Interface mutations in a minibinder designed against peptide methionine sulfoxide reductase MsrB

The surface of MsrB covered by the binder consisted of several strands and the loops around them. The strands presented arginine, histidine, methionine and phenylalanine side chains, while the loops supplied tryptophans, a proline, another histidine and a stretch rich in serine and glycine. The binder was a helical protein of 75 residues.

Target sequence: MSNEPDFWRENLTEEQYRVCRLGGTEAPWSGALNDEKRPGRFDCVCCGQPLFVSDSKFDSGSGWPSFFRPVDDQAVIERRDTSHGMIRTEVLCSGCQAHLGHVFEDGPDPTGLRYCINSICLAFHPDEEQPAT

Starting binder sequence: SPEALLDFLRDKGYISEEEYEKAKEMLKDPKKYRWFKKLVESGKASALNDLAGFTGMSFDELVDYYFEYKAKLAQ

In the starting model, binder helix 4 lay against target R88, H102, F104 and R114 and reached the loop residues P28 and W64. Helices 2 and 3 met target W29, helix 3 also met S62, and helix 5 covered the region from S83 to R88. Each trial introduced mutations into the best design so far, here called the template. All structures and effects reported below were computed by a structure prediction model, not measured, and real binding may differ.

Trial 1. W35F and N49D were introduced together. Binder W35, in helix 3, had rested on target S62, while N49, in helix 4, had hydrogen-bonded to target R88 and H102 and lain against R88 and F104. The pair was predicted to destabilize the complex severely and was discarded. The binder could no longer be placed reliably, perhaps because aspartate lacks the amide's hydrogen-bond donor, although the smaller ring at position 35 may also have mattered.

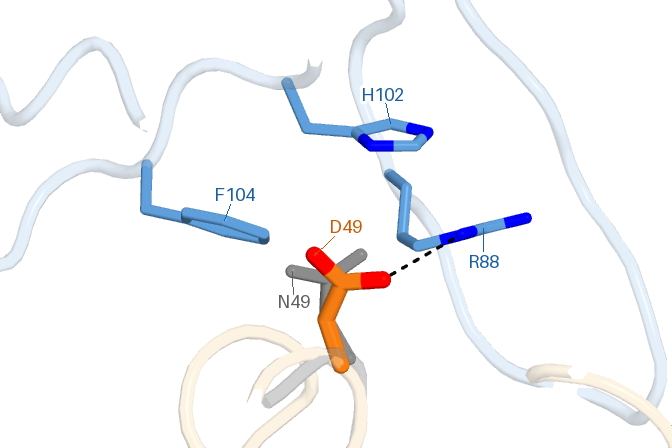
N49D with target R88, H102 and F104, showing the old side chain in gray, the new one in orange and target residues in blue. Here and below, any dashes link polar atoms that lie close in one sampled model; only those that persist from model to model count as bonds in the text.

Trial 2. N49D was next paired with G53A, also in helix 4. Binder N49 had bonded to target R88 and H102, and G53 had grazed target T25, A27, P28 and W64. Predicted binding was greatly reduced, and the template was retained. No dependable binding mode emerged. The recurrence cast suspicion on the aspartate, but an added methyl group at position 53 could also have crowded the interface.

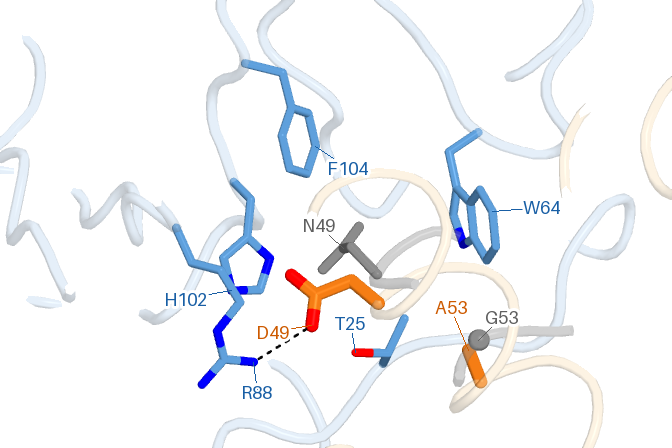
N49D and G53A with target T25, W64, R88, H102 and F104.

Trial 3. A45S and F54N altered helix 4, where A45 had lightly touched target M86, I87, R88 and F104, and F54 had leaned on target P28. The predicted effect was strongly negative, so neither was kept. The geometry of the complex became uncertain. Both mutations added polarity beside nonpolar target groups, which may have weakened hydrophobic packing.

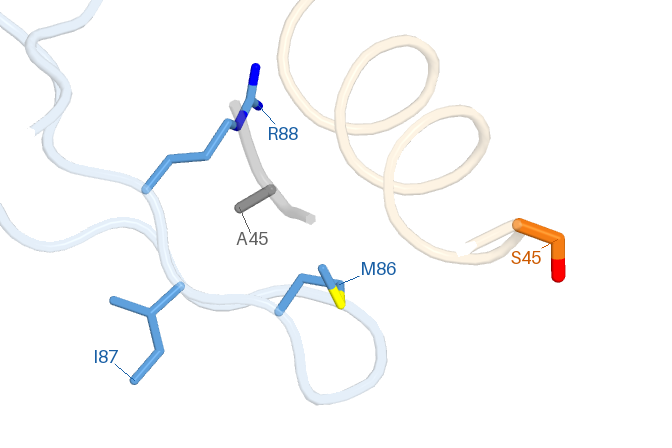
A45S, laid onto the template's pose, with target M86, I87 and R88.

Trial 4. S46F and F54M replaced helix 4 residues that had contacted target F104 and P28, respectively. The combination was predicted to be harmful and was dropped. Binder F46 reached target D106 as well as F104, but M54 only brushed target P28 and W64. Looser packing at position 54 plausibly outweighed any gain at position 46.

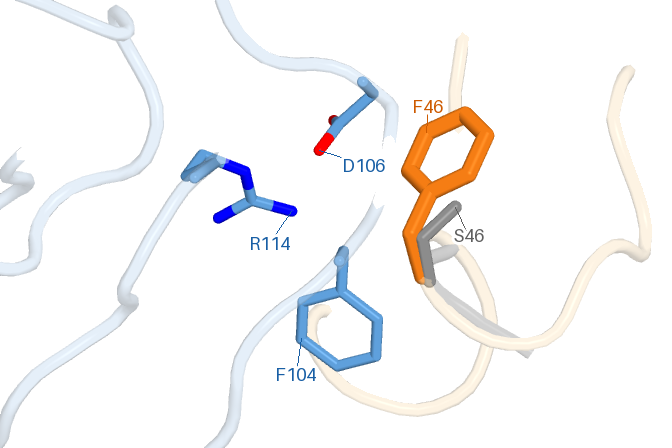
S46F beside target F104, D106 and R114.

Trial 5. W35Y was combined with S46W. Binder W35 had lain against target S62, and S46 against target F104. Predicted binding was improved, and this variant became the template. Y35 covered target G61 and S62, W46 spanned target F104 and D106, and the unchanged binder F54 gained contact with target W64. Broader aromatic packing was a likely reason, although the credit could not be assigned to either mutation alone.

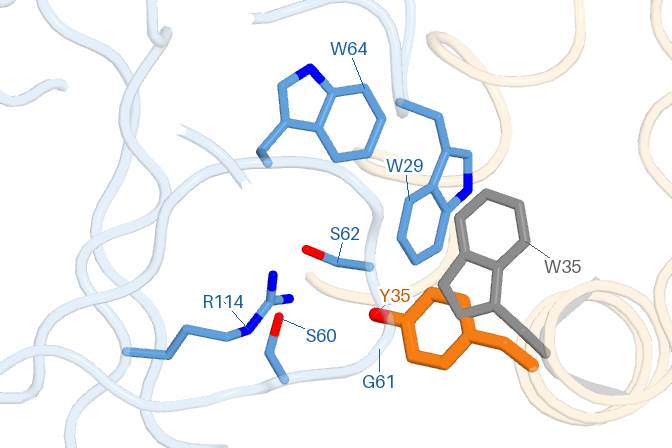
W35Y among target W29, S60, G61, S62, W64 and R114.

Trial 6. D50P in helix 4 was accompanied by F67Y in helix 5. Binder D50 had formed a salt bridge with target R114 and rested on W64, while F67 had contacted target M86. These mutations were predicted to be very harmful and were set aside. The model gave no reliable arrangement of the two proteins. Proline removes the charge and tends to distort helices, offering a plausible explanation without excluding an effect of F67Y.

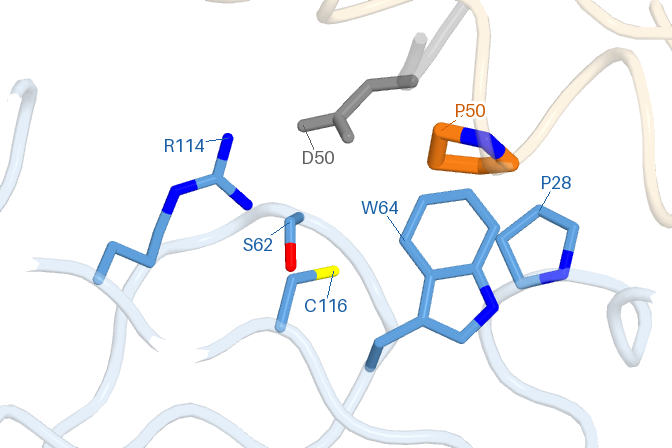
D50P, laid onto the template's pose, with target P28, S62, W64, R114 and C116.

Trial 7. F54Y added a hydroxyl to a binder ring that, in the template, sat against target P28, S62 and W64. It was predicted to stabilize the complex and was carried forward. Y54 preserved that packing and formed hydrogen bonds to target W29 and the backbone of S62. The gain belonged to this mutation alone, and probably arose because the ring held its new hydroxyl within reach of polar partners in the loops.

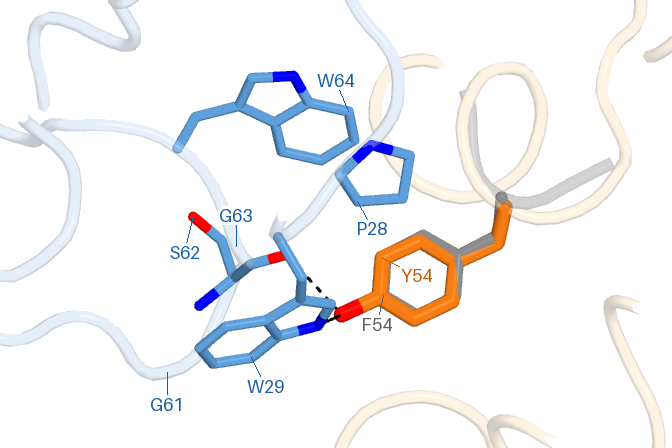
F54Y with target P28, W29 and the loop from G61 to W64.

Trial 8. D50H and F59Y were tested together. Binder D50 had paired with target R114 and touched W64, and F59, in helix 5, had lain across target M86 and R88. Predicted binding was sharply reduced, leaving the template in place. The binder had no well-defined position. As with proline, loss of the negative charge at position 50 was a reasonable suspect, though the hydroxyl at position 59 might also have been poorly accommodated.

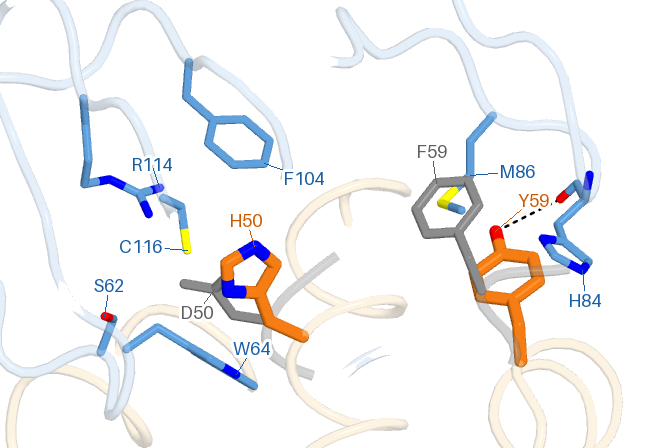
D50H and F59Y with target S62, W64, H84, M86, F104, R114 and C116.

Trial 9. Y35F was paired with D64N. Binder Y35 had covered target G61 and S62, while binder D64, in helix 5, had packed against and hydrogen-bonded to target H84. The predicted effect was large and negative, and the pair was rejected. No trustworthy contacts could be read from the model. Phenylalanine lacks the polar group that both tyrosine and tryptophan carry and may suit this loop less well, but its effect was not separated from that of D64N.

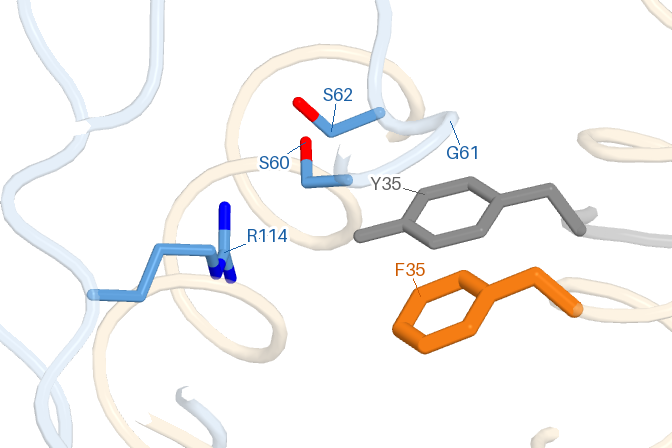
Y35F, laid onto the template's pose, with target S60, G61, S62 and R114.

Trial 10. M26L and D64L placed leucines in helices 2 and 5. Binder M26 had only skimmed target P28 and W29, whereas D64 had bonded to target H84. Together they were predicted to be helpful, and both entered the template. L26 remained peripheral, L64 made no consistent target contact, and binder D60 stopped packing against H84. The contacts did not explain the gain, but the hydrogen bond from position 64 appeared dispensable.

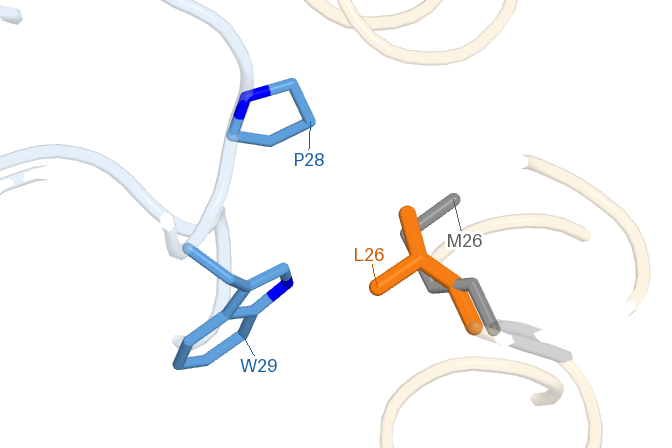
M26L beside target P28 and W29.

Trial 11. K32M and Y35A changed helix 3, where K32 had lain along target W29 and Y35 against target G61 and S62. The variant was predicted to destabilize the complex greatly and was not adopted. Its placement on the target was unresolved. Removing the ring probably left the target loop without a packing partner, and loss of the lysine may have contributed.

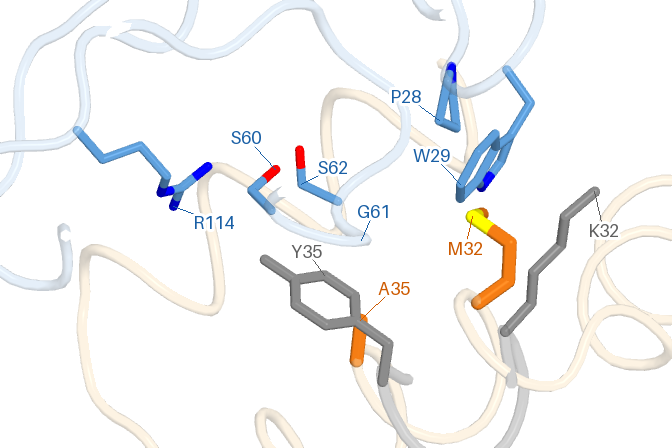
Y35A and K32M, laid onto the template's pose, with target P28, W29, S60, G61, S62 and R114.

Trial 12. Y35F was tried with V63S. Binder Y35 had contacted target G61 and S62, and V63, in helix 5, had nestled against target H84 and M86. Predicted binding was much reduced, so the template stood. The model settled on no convincing complex. Every variant containing F35 had now fared poorly, suggesting a role for a polar group on that ring, but serine at position 63 would also have sacrificed nonpolar packing.

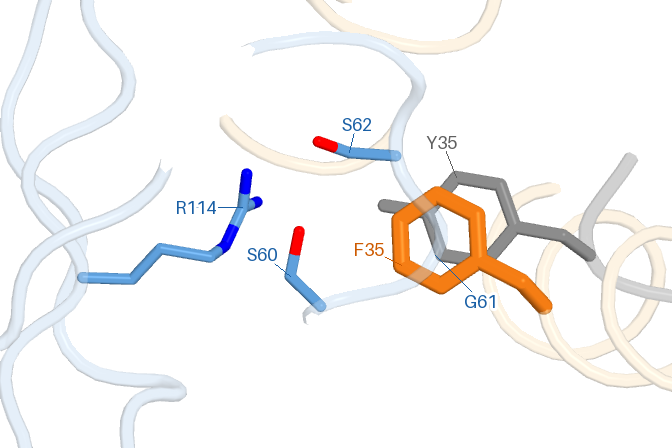
Y35F with target S60, G61, S62 and R114.

Trial 13. Y54I replaced the binder tyrosine that packed against target P28, S62 and W64 and hydrogen-bonded to W29 and the S62 backbone. This mutation was predicted to be highly harmful and was discarded. I54 contacted only target P28 and W29. A short, branched side chain can supply neither the ring's reach nor its hydroxyl, which likely accounted for the loss.

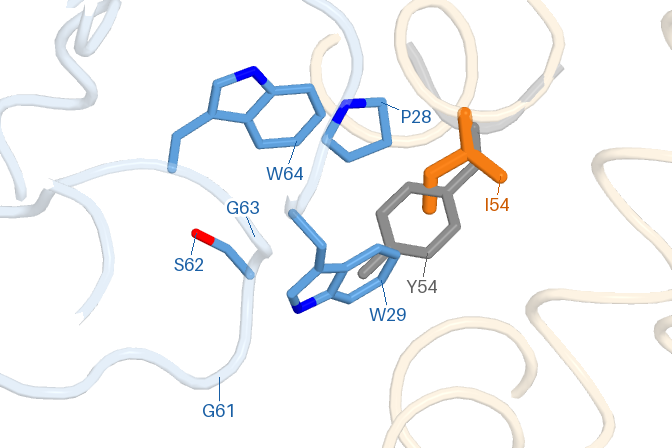
Y54I with target P28, W29, G61, S62, G63 and W64.

Trial 14. K44R exchanged basic residues in a binder loop, where the lysine had made glancing contact with target M86. Predicted binding was essentially unchanged, and the template kept its lysine. R44 touched M86 just as lightly, consistent with a conservative change at the edge of the interface.

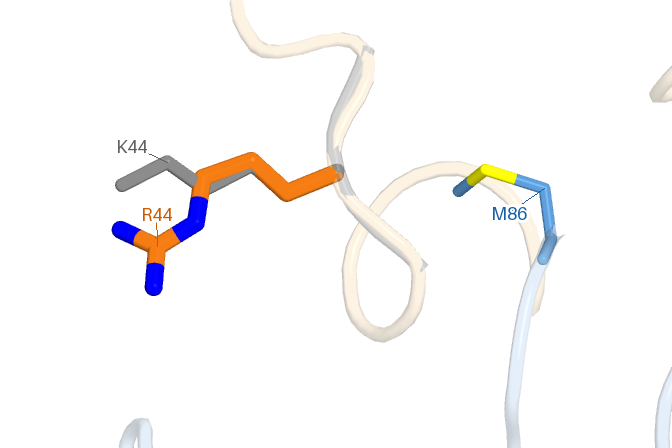
K44R beside target M86.

Trial 15. A45T and Y54M were combined in helix 4. Binder A45 had sat at the edge of contact with target M86, I87, R88 and F104, while Y54 had engaged target P28, W29, S62 and W64. The predicted effect was markedly negative, and neither was retained. T45 kept the same faint contacts and binder L48 gained contact with target M86, but M54 met only P28 and W29. The resemblance to I54 pointed to loss of the tyrosine's interactions, although a cost from threonine remained possible.

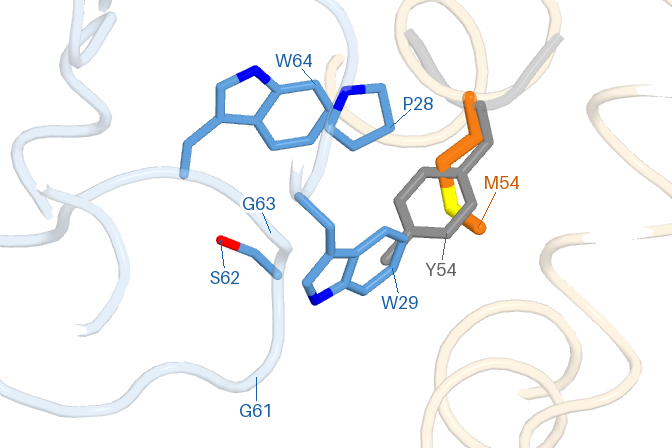
Y54M with target P28, W29 and residues G61 to W64.

Trial 16. A45L alone enlarged the binder alanine that lightly touched target M86, I87, R88 and F104. It was predicted to destabilize the complex substantially and was rejected. The binder could not be docked with any certainty. The alanine probably faced a space too tight for leucine, so sparse contacts need not indicate room to grow.

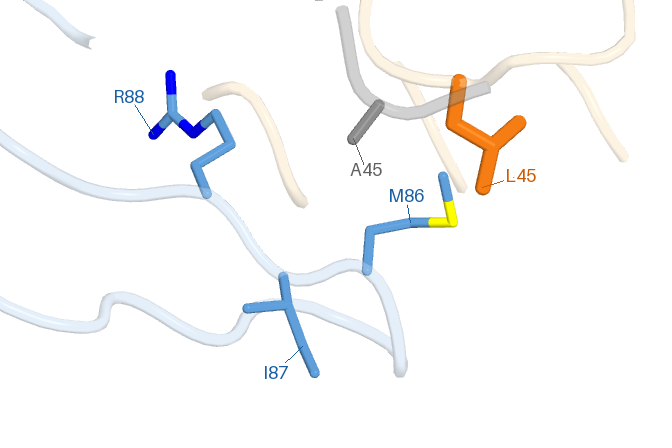
A45L, laid onto the template's pose, with target M86, I87 and R88.

Trial 17. Y54F removed the hydroxyl through which the binder bonded to target W29 and the S62 backbone. Predicted binding was reduced, and the tyrosine stayed. F54 still rested on target P28 and W64 but lost the hydrogen bonds and the packing against S62. The penalty was smaller than for isoleucine, suggesting that ring and hydroxyl each contributed.

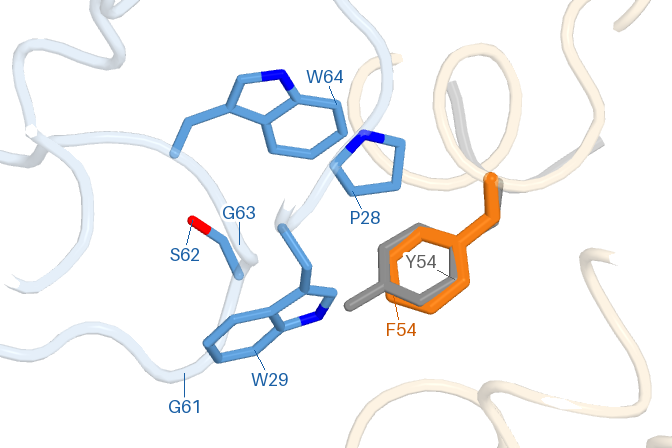
Y54F among target P28, W29, G61, S62, G63 and W64.

Trial 18. Y35L and V63T altered the binder residues lying against target G61 and S62 and against target H84 and M86, respectively. The pair was predicted to be severely harmful and was not carried forward. No reliable interface was obtained. Leucine lacks a flat ring and a polar group, and threonine puts a hydroxyl in place of a valine methyl, so either could have spoiled the fit.

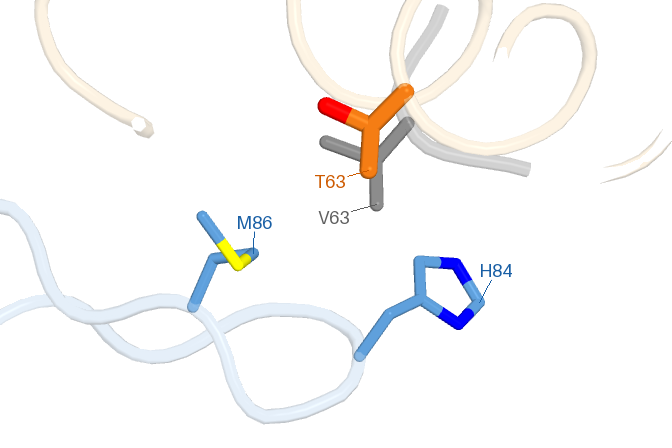
V63T, laid onto the template's pose, with target H84 and M86.

The best design was the template established in trial 10, carrying M26L, W35Y, S46W, F54Y and D64L. Its predicted binding was greatly improved over the starting design, and its interface was modelled with confidence.

Final binder sequence: SPEALLDFLRDKGYISEEEYEKAKELLKDPKKYRYFKKLVESGKAWALNDLAGYTGMSFDELVLYYFEYKAKLAQ

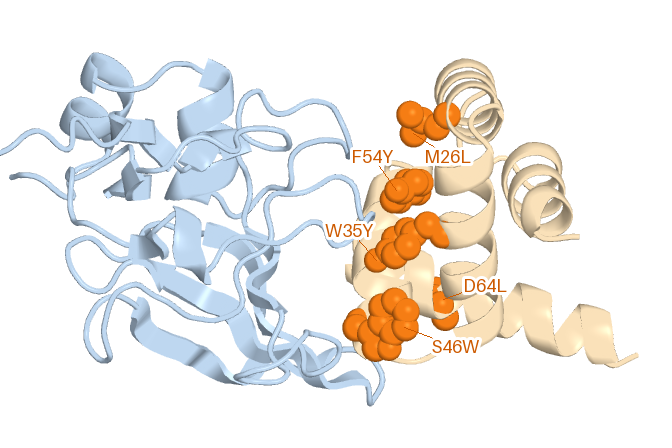
The whole final complex, with the target in pale blue, the binder in pale orange and side chains that differ from the start as orange spheres.

Overall, the predictions favored aromatic side chains bearing polar groups. The clearest case was tyrosine at binder position 54, which packed against target P28, S62 and W64 and hydrogen-bonded to W29 and the S62 backbone. Tyrosine at position 35, against target G61 and S62, and tryptophan at position 46, across target F104 and D106, were favored as a pair. So were the leucines at positions 26 and 64, although they hardly engaged the target.

The favored interface also retained an amide at binder position 49 for target R88, a carboxylate at position 50 for target R114, and nonpolar F59 and V63 around target M86. Binder K32 lay on target W29, and binder D60 bonded to target S83. Support for these residues was less direct, coming from modelled contacts and, except for D60, paired mutations. The predictions argued most clearly against losing the ring or hydroxyl at position 54 and against a bulky residue at position 45. More tentatively, they disfavored purely nonpolar residues at position 35, aspartate at 49, loss of the charge at 50, and added hydroxyls at 59 and 63.